Sequence variants of a minibinder against the Cdc24 DH domain

A surface that mixes hydrocarbon side chains with charged and polar ones poses a double problem: a binder must cover the greasy parts without depriving the polar groups of water or hydrogen-bond partners. The site considered here, on the DH domain of cell division control protein 24 (Cdc24) from Saccharomyces cerevisiae, was such a surface, largely helical, with isoleucines and leucines among arginines and histidines.

The target sequence was: EYVKIIKEFVATERKYVHDLEILDKYRQQLLDSNLITSEELYMLFPNLGDAIDFQRRFLISLEINALVEPSKQRIGALFMHSKHFFKLYEPWSIGQNAAIEFLSSTLHKMRVDESQRFIINNKLELQSFLYKPVQRLCRYPLLVKELLAESSDDNNTKELEAALDISKNIARSINEN

The 72-residue minibinder began as: LEEQLAQVRDLIVLLSAYERQTRGQIRSIEGNGEKAPDPLVSYLRMVIREVNLLKEKEKELERMIAERRRSQ

A model of the two together, with the target as the first chain:
Amino acid sequence: EYVKIIKEFVATERKYVHDLEILDKYRQQLLDSNLITSEELYMLFPNLGDAIDFQRRFLISLEINALVEPSKQRIGALFMHSKHFFKLYEPWSIGQNAAIEFLSSTLHKMRVDESQRFIINNKLELQSFLYKPVQRLCRYPLLVKELLAESSDDNNTKELEAALDISKNIARSINEN
Amino acid sequence: LEEQLAQVRDLIVLLSAYERQTRGQIRSIEGNGEKAPDPLVSYLRMVIREVNLLKEKEKELERMIAERRRSQ
């Protein structure tokens, strides 16, 4: 069960990184379109490039931990060492609803110019992608809690307990802002 | 086995690049007379440990492949 939870963690993290990369392609398309200023793009996708770089490194560390025996795994320590980098998401939670409404209006203007084709081209799809960081960060305490419930002396339980507290604070911060 | 070994070797290359990058950042900060931030130092320690784990896995896979070749 512990091993199954780690495999789920890795698989879903890989999916999340892929989804962020899709969102970044969309951001680049918007930039190239000249329909949105760079200041507006930052407001809509704050720190996206840095978040992708961080999440790629986080995914690699998860994959490494999945390759080794449970007694050598330090998933909890990964959260302890990564805690500060999650601050990259703080601007993301600010104005999320406003960002969705702005892009929905902008997408309406883009439909008048049918010469442009975007990887994301309707309001529901856009909402789905813009909510993915909140959804992902809120999933982390659930995954850590499952790991802790199945942990033994070999699984560095105290590190997992610290990680549960850290992941709860991360989720509270992005969800409450 | 060979695919796993190739994957482990690719990860070693990638993670070693992250290690070098992080050391460079720390050297630049300390070269300016400032203390490197604790999160950066903590990340470097984690990366070093992960590189060592991958190198152990690499040696394990190499032994398994060599043993298989001797039985053929």

All structures and outcomes were computed rather than measured, with each mutation's effect inferred from how a predicted interface was rated. Each mutant was made from, and compared with, the best design so far, called the reference.

Changing arginine 49 to aspartate and glutamate 50 to leucine, in the binder's second helix, ranked worse. Arg49 had hydrogen-bonded to the backbone of target Lys72 while lying against the like-charged target Arg74. Glu50 had hydrogen-bonded to target Ser61 and rested on target Ile64. The mutant could not be placed reliably, and neither mutation could be blamed individually.

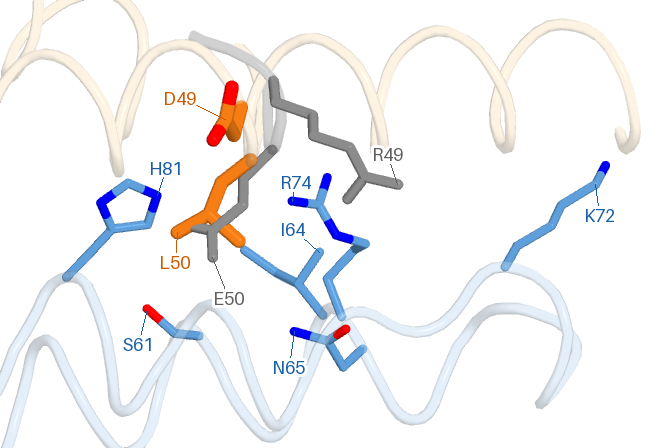
Arginine 49 to aspartate and glutamate 50 to leucine, with old side chains in gray, new ones in orange, and target residues including Ser61, Ile64, Lys72 and Arg74 in blue. The close-ups each come from a single predicted structure, whose polar contacts are dashed; the text follows the consensus of the predictions, so the two can differ.

Glutamate 50 to threonine, made alone, was predicted to be deleterious. The binding mode became uncertain, perhaps because the short, branched threonine could not reach target Ser61 as glutamate had.

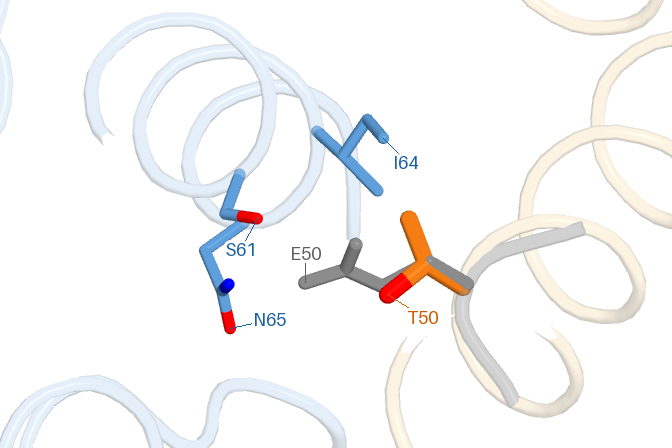
Glutamate 50 to threonine, overlaid on the reference pose, with target Ser61, Ile64 and Asn65.

In the first helix, leucine 11 to arginine ranked worse. The leucine had only grazed target Ile60 and Leu67, and no dependable pose emerged for the mutant. A charge may have been poorly suited to these hydrophobic neighbors.

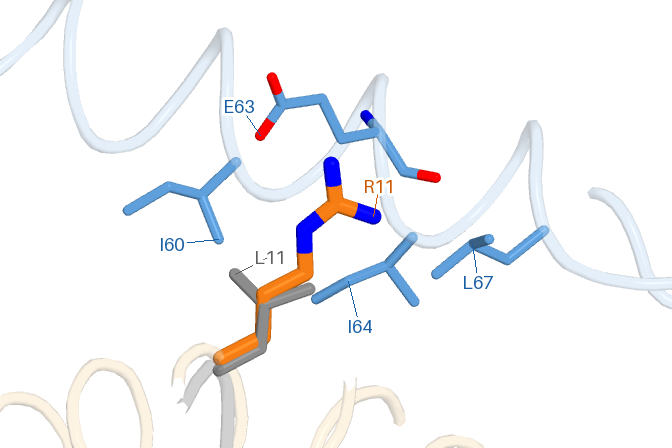
Leucine 11 to arginine, overlaid on the reference pose, with target Ile60, Glu63, Ile64 and Leu67.

One turn along, leucine 15 to glutamine ranked far better and became the reference. Leucine had touched target Ile64, whereas glutamine lay against both Ile60 and Ile64. Its longer, more flexible side chain may have fitted across the two isoleucines while leaving its amide accessible to water.

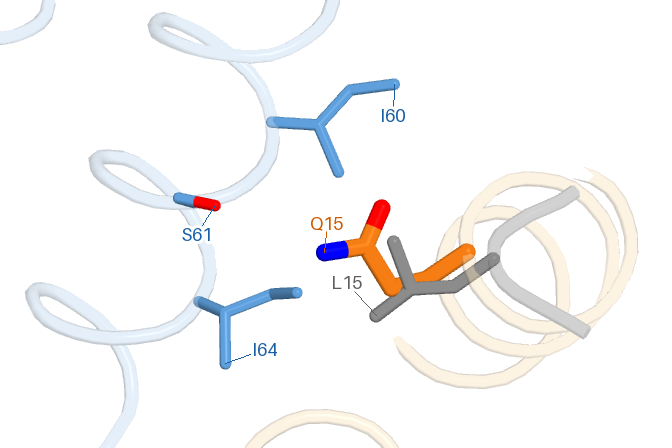
Leucine 15 to glutamine, with target Ile60, Ser61 and Ile64.

Glutamine 15 to tryptophan, combined with serine 42 to leucine in the second helix, was predicted to be strongly deleterious. The complex was too uncertain to assign contacts. The indole may have been too bulky for glutamine's place on the target isoleucines, and leucine could not supply serine's hydrogen bond to target His81, but these effects were not separated.

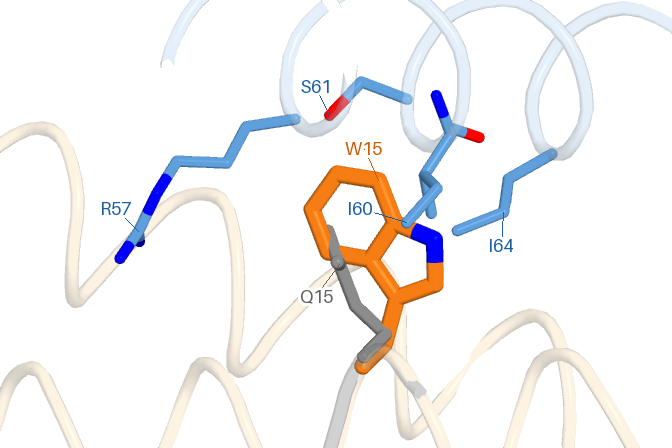
Glutamine 15 to tryptophan, overlaid on the reference pose, with target Arg57, Ile60, Ser61 and Ile64.

A mutant carrying serine 42 to asparagine and methionine 46 to leucine ranked worse. Asn42 touched target His81 without serine's hydrogen bond. Leu46 retained methionine's contact with target Leu78 but no longer reached His81. Both mutations thus reduced engagement of the same histidine, a plausible cause of the decline.

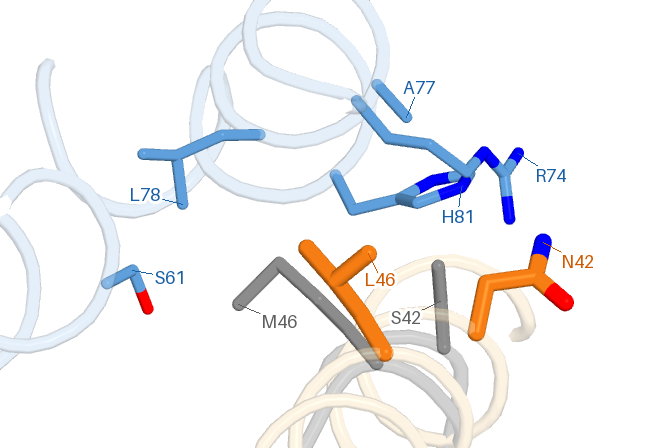
Serine 42 to asparagine and methionine 46 to leucine, with target residues including Leu78 and His81.

Glycine 31 to serine, in the first helix, was predicted to be neutral and was not kept. Neither residue made a persistent contact with the target.

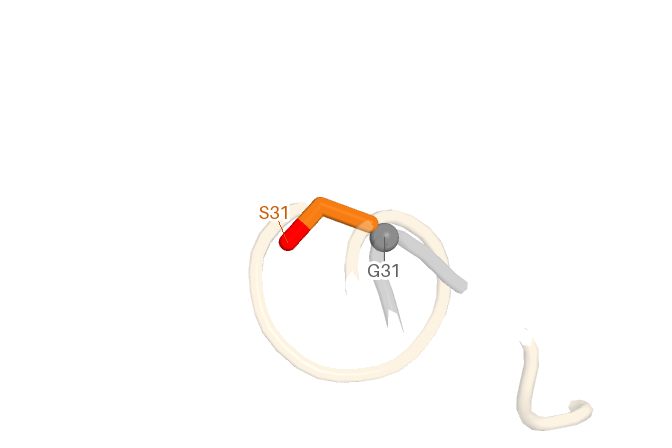
Glycine 31 to serine, with no target residue near enough to be drawn.

Pairing glutamine 15 to tryptophan with glutamate 50 to asparagine ranked far worse. Both original residues had rested on target Ile64, and the mutant had no well-defined placement. Added bulk at position 15, a shorter reach from position 50 toward target Ser61, or both could have been responsible.

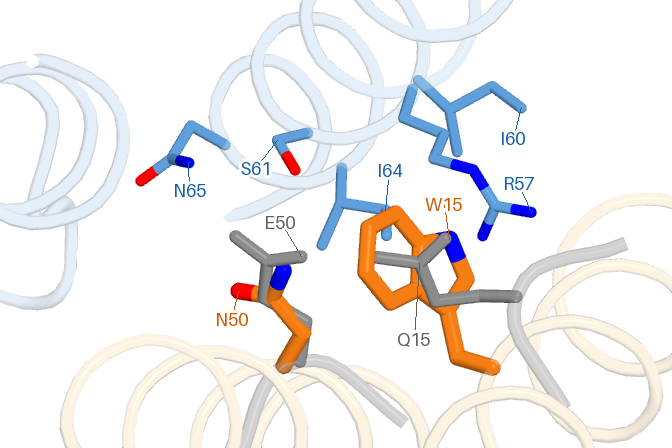
Glutamine 15 to tryptophan and glutamate 50 to asparagine, with target residues including Ile60, Ser61 and Ile64.

Glutamine 7 to methionine with arginine 68 to glutamate ranked about the same, leaving the reference unchanged. In the first helix, Met7 settled against target Leu67, which glutamine had only brushed. Position 68, in the second helix, had no steady target contact with either charge. Closer hydrophobic contact at Leu67 apparently added little.

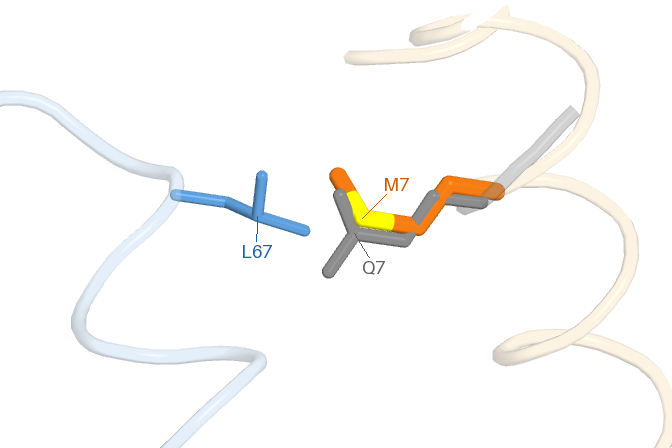
Glutamine 7 to methionine, with target Leu67.

Glutamate 50 to tyrosine was predicted to be strongly deleterious. The binder adopted a different pose, with the tyrosine against target Ile60, Glu63, Ile64 and Leu67 and without glutamate's hydrogen bond to target Ser61. The ring probably did not fit the original arrangement. Together with the threonine mutant, this suggested that a hydroxyl group could not stand in for a carboxylate on a flexible chain.

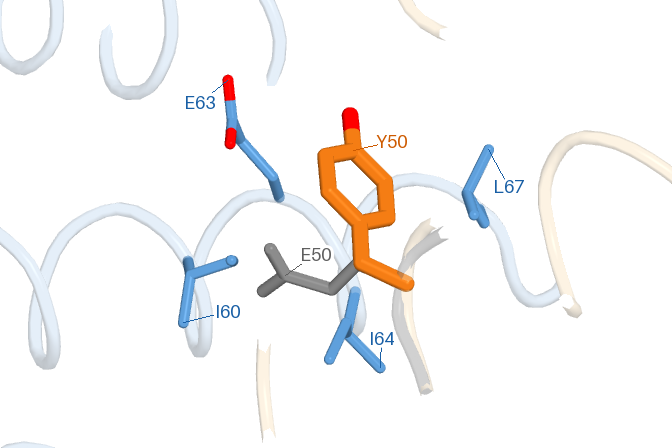
Glutamate 50 to tyrosine, with the reference binder overlaid on the new pose beside target Ile60, Glu63, Ile64 and Leu67.

Proline 39 to tyrosine, early in the second helix, ranked better and was carried forward. Proline had contacted target His84, while tyrosine reached both His84 and Phe85. Elsewhere, binder Thr22 gained a hydrogen bond to target Arg57. Fuller coverage of the two target rings was a likely explanation, although removing proline may also have adjusted the helix.

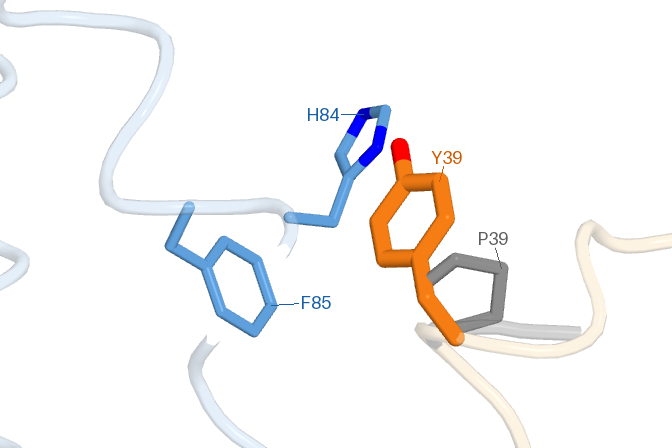
Proline 39 to tyrosine, with target His84 and Phe85.

Leucine 14 to lysine together with glutamine 21 to glutamate, both in the first helix, was predicted to be beneficial, and this mutant became the reference. Lys14 preserved leucine's contact with target Ile60, presumably through its methylene groups. Glu21 turned a hydrogen bond with target Arg57 into a salt bridge, and binder Leu11 came to rest on target Glu63. This comparison alone could not apportion the gain.

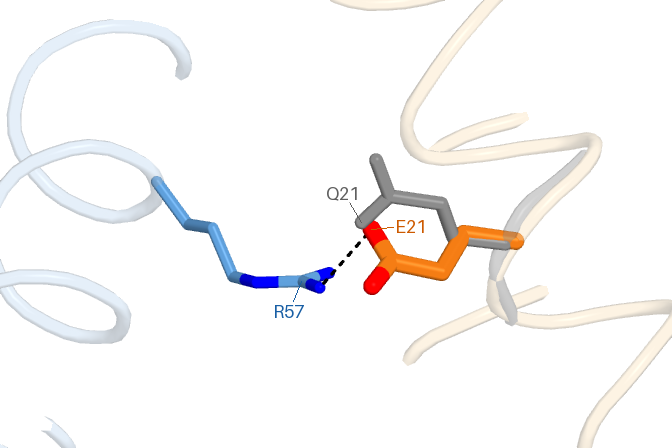
Glutamine 21 to glutamate, with target Arg57.

In the second helix, leucine 54 to arginine ranked far worse. Arginine still touched target Ile64, but contacts shifted elsewhere: binder Tyr18 lost target Ile60, and binder Leu11 moved from target Glu63 to Ile64. New hydrogen bonds, from binder Gln15 to target Ser61 and from binder Glu50 to target Asn65, did not compensate. A charge against the hydrophobic Ile64 may have been costly and disturbed the surrounding fit.

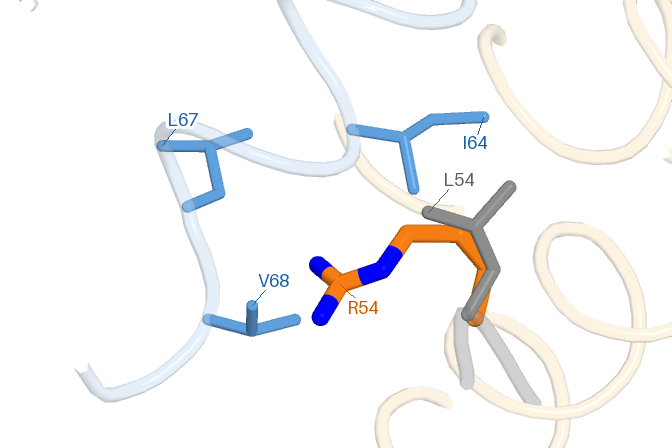
Leucine 54 to arginine, with target Ile64, Leu67 and Val68.

Isoleucine 12 to leucine ranked about level with the reference and was not retained. Neither isomer at this first-helix position engaged the target consistently, and an added contact between binder Leu11 and target Ile64 brought no evident advantage.

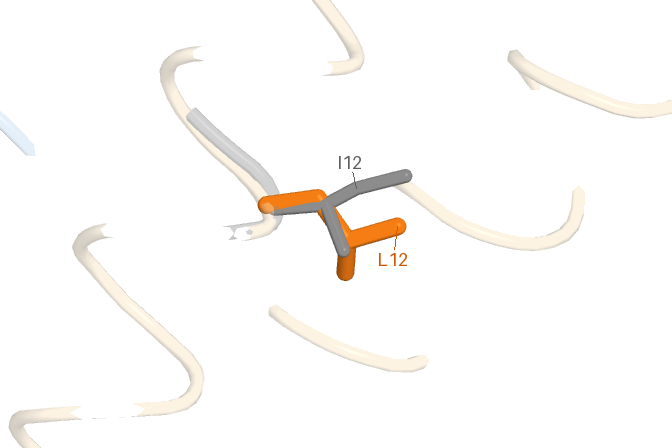
Isoleucine 12 to leucine, with no target residue close enough to appear.

Returning glutamate 21 to glutamine was predicted to be neutral, so the reference kept glutamate. The salt bridge with target Arg57 reverted to a hydrogen bond, which apparently served about as well. Because this mutant still carried Lys14, it pointed to the lysine as the main source of the earlier paired gain, although the unchanged contact with target Ile60 did not explain why.

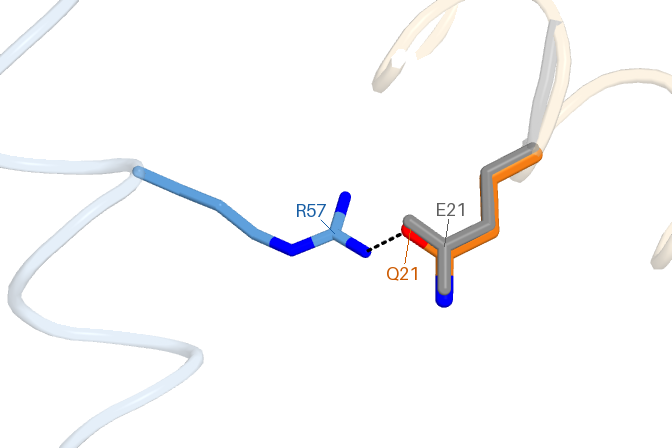
Glutamate 21 to glutamine, with target Arg57.

The best design overall carried Lys14, Gln15, Glu21 and Tyr39. It ranked far better than the start and had a confidently predicted interface.

Its sequence was: LEEQLAQVRDLIVKQSAYERETRGQIRSIEGNGEKAPDYLVSYLRMVIREVNLLKEKEKELERMIAERRRSQ

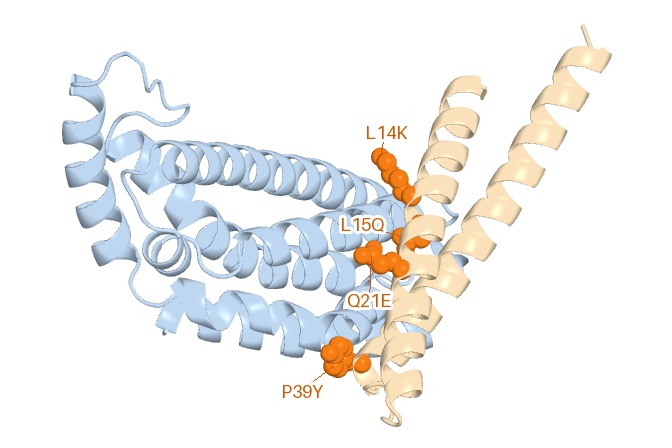
The whole final complex, with the target in pale blue, the binder in pale orange, and side chains that differ from the start as orange spheres.

The predictions favored a binder that covered target Ile60 and Ile64 with a mixture of hydrophobic and long polar side chains. On the first helix, this meant glutamine at 15 and probably lysine at 14 in preference to leucine, with Tyr18 spanning target Arg57 and Ile60. On the second, it meant a nonpolar leucine at 54 and a glutamate at 50 that could both lie on Ile64 and hydrogen-bond to target Ser61.

Around this center, the favored binder had an aromatic ring at 39 against target His84 and Phe85, and the small, hydrogen-bonding Ser42 and flexible Met46 together at target His81. Either glutamate or glutamine at 21 suited target Arg57. Binder Tyr43 also hydrogen-bonded to Arg57, and binder Glu56 formed a salt bridge with target Lys72, although these residues, like Tyr18, were never varied.

The predictions argued against arginine at binder positions 11 and 54 and against the tested replacements of Glu50. Tryptophan at 15 was also suspect, though it appeared only alongside other mutations. The substitutions tried at positions 7, 12, 31 and 68, at or beyond the edge of the interface, offered no predicted gain.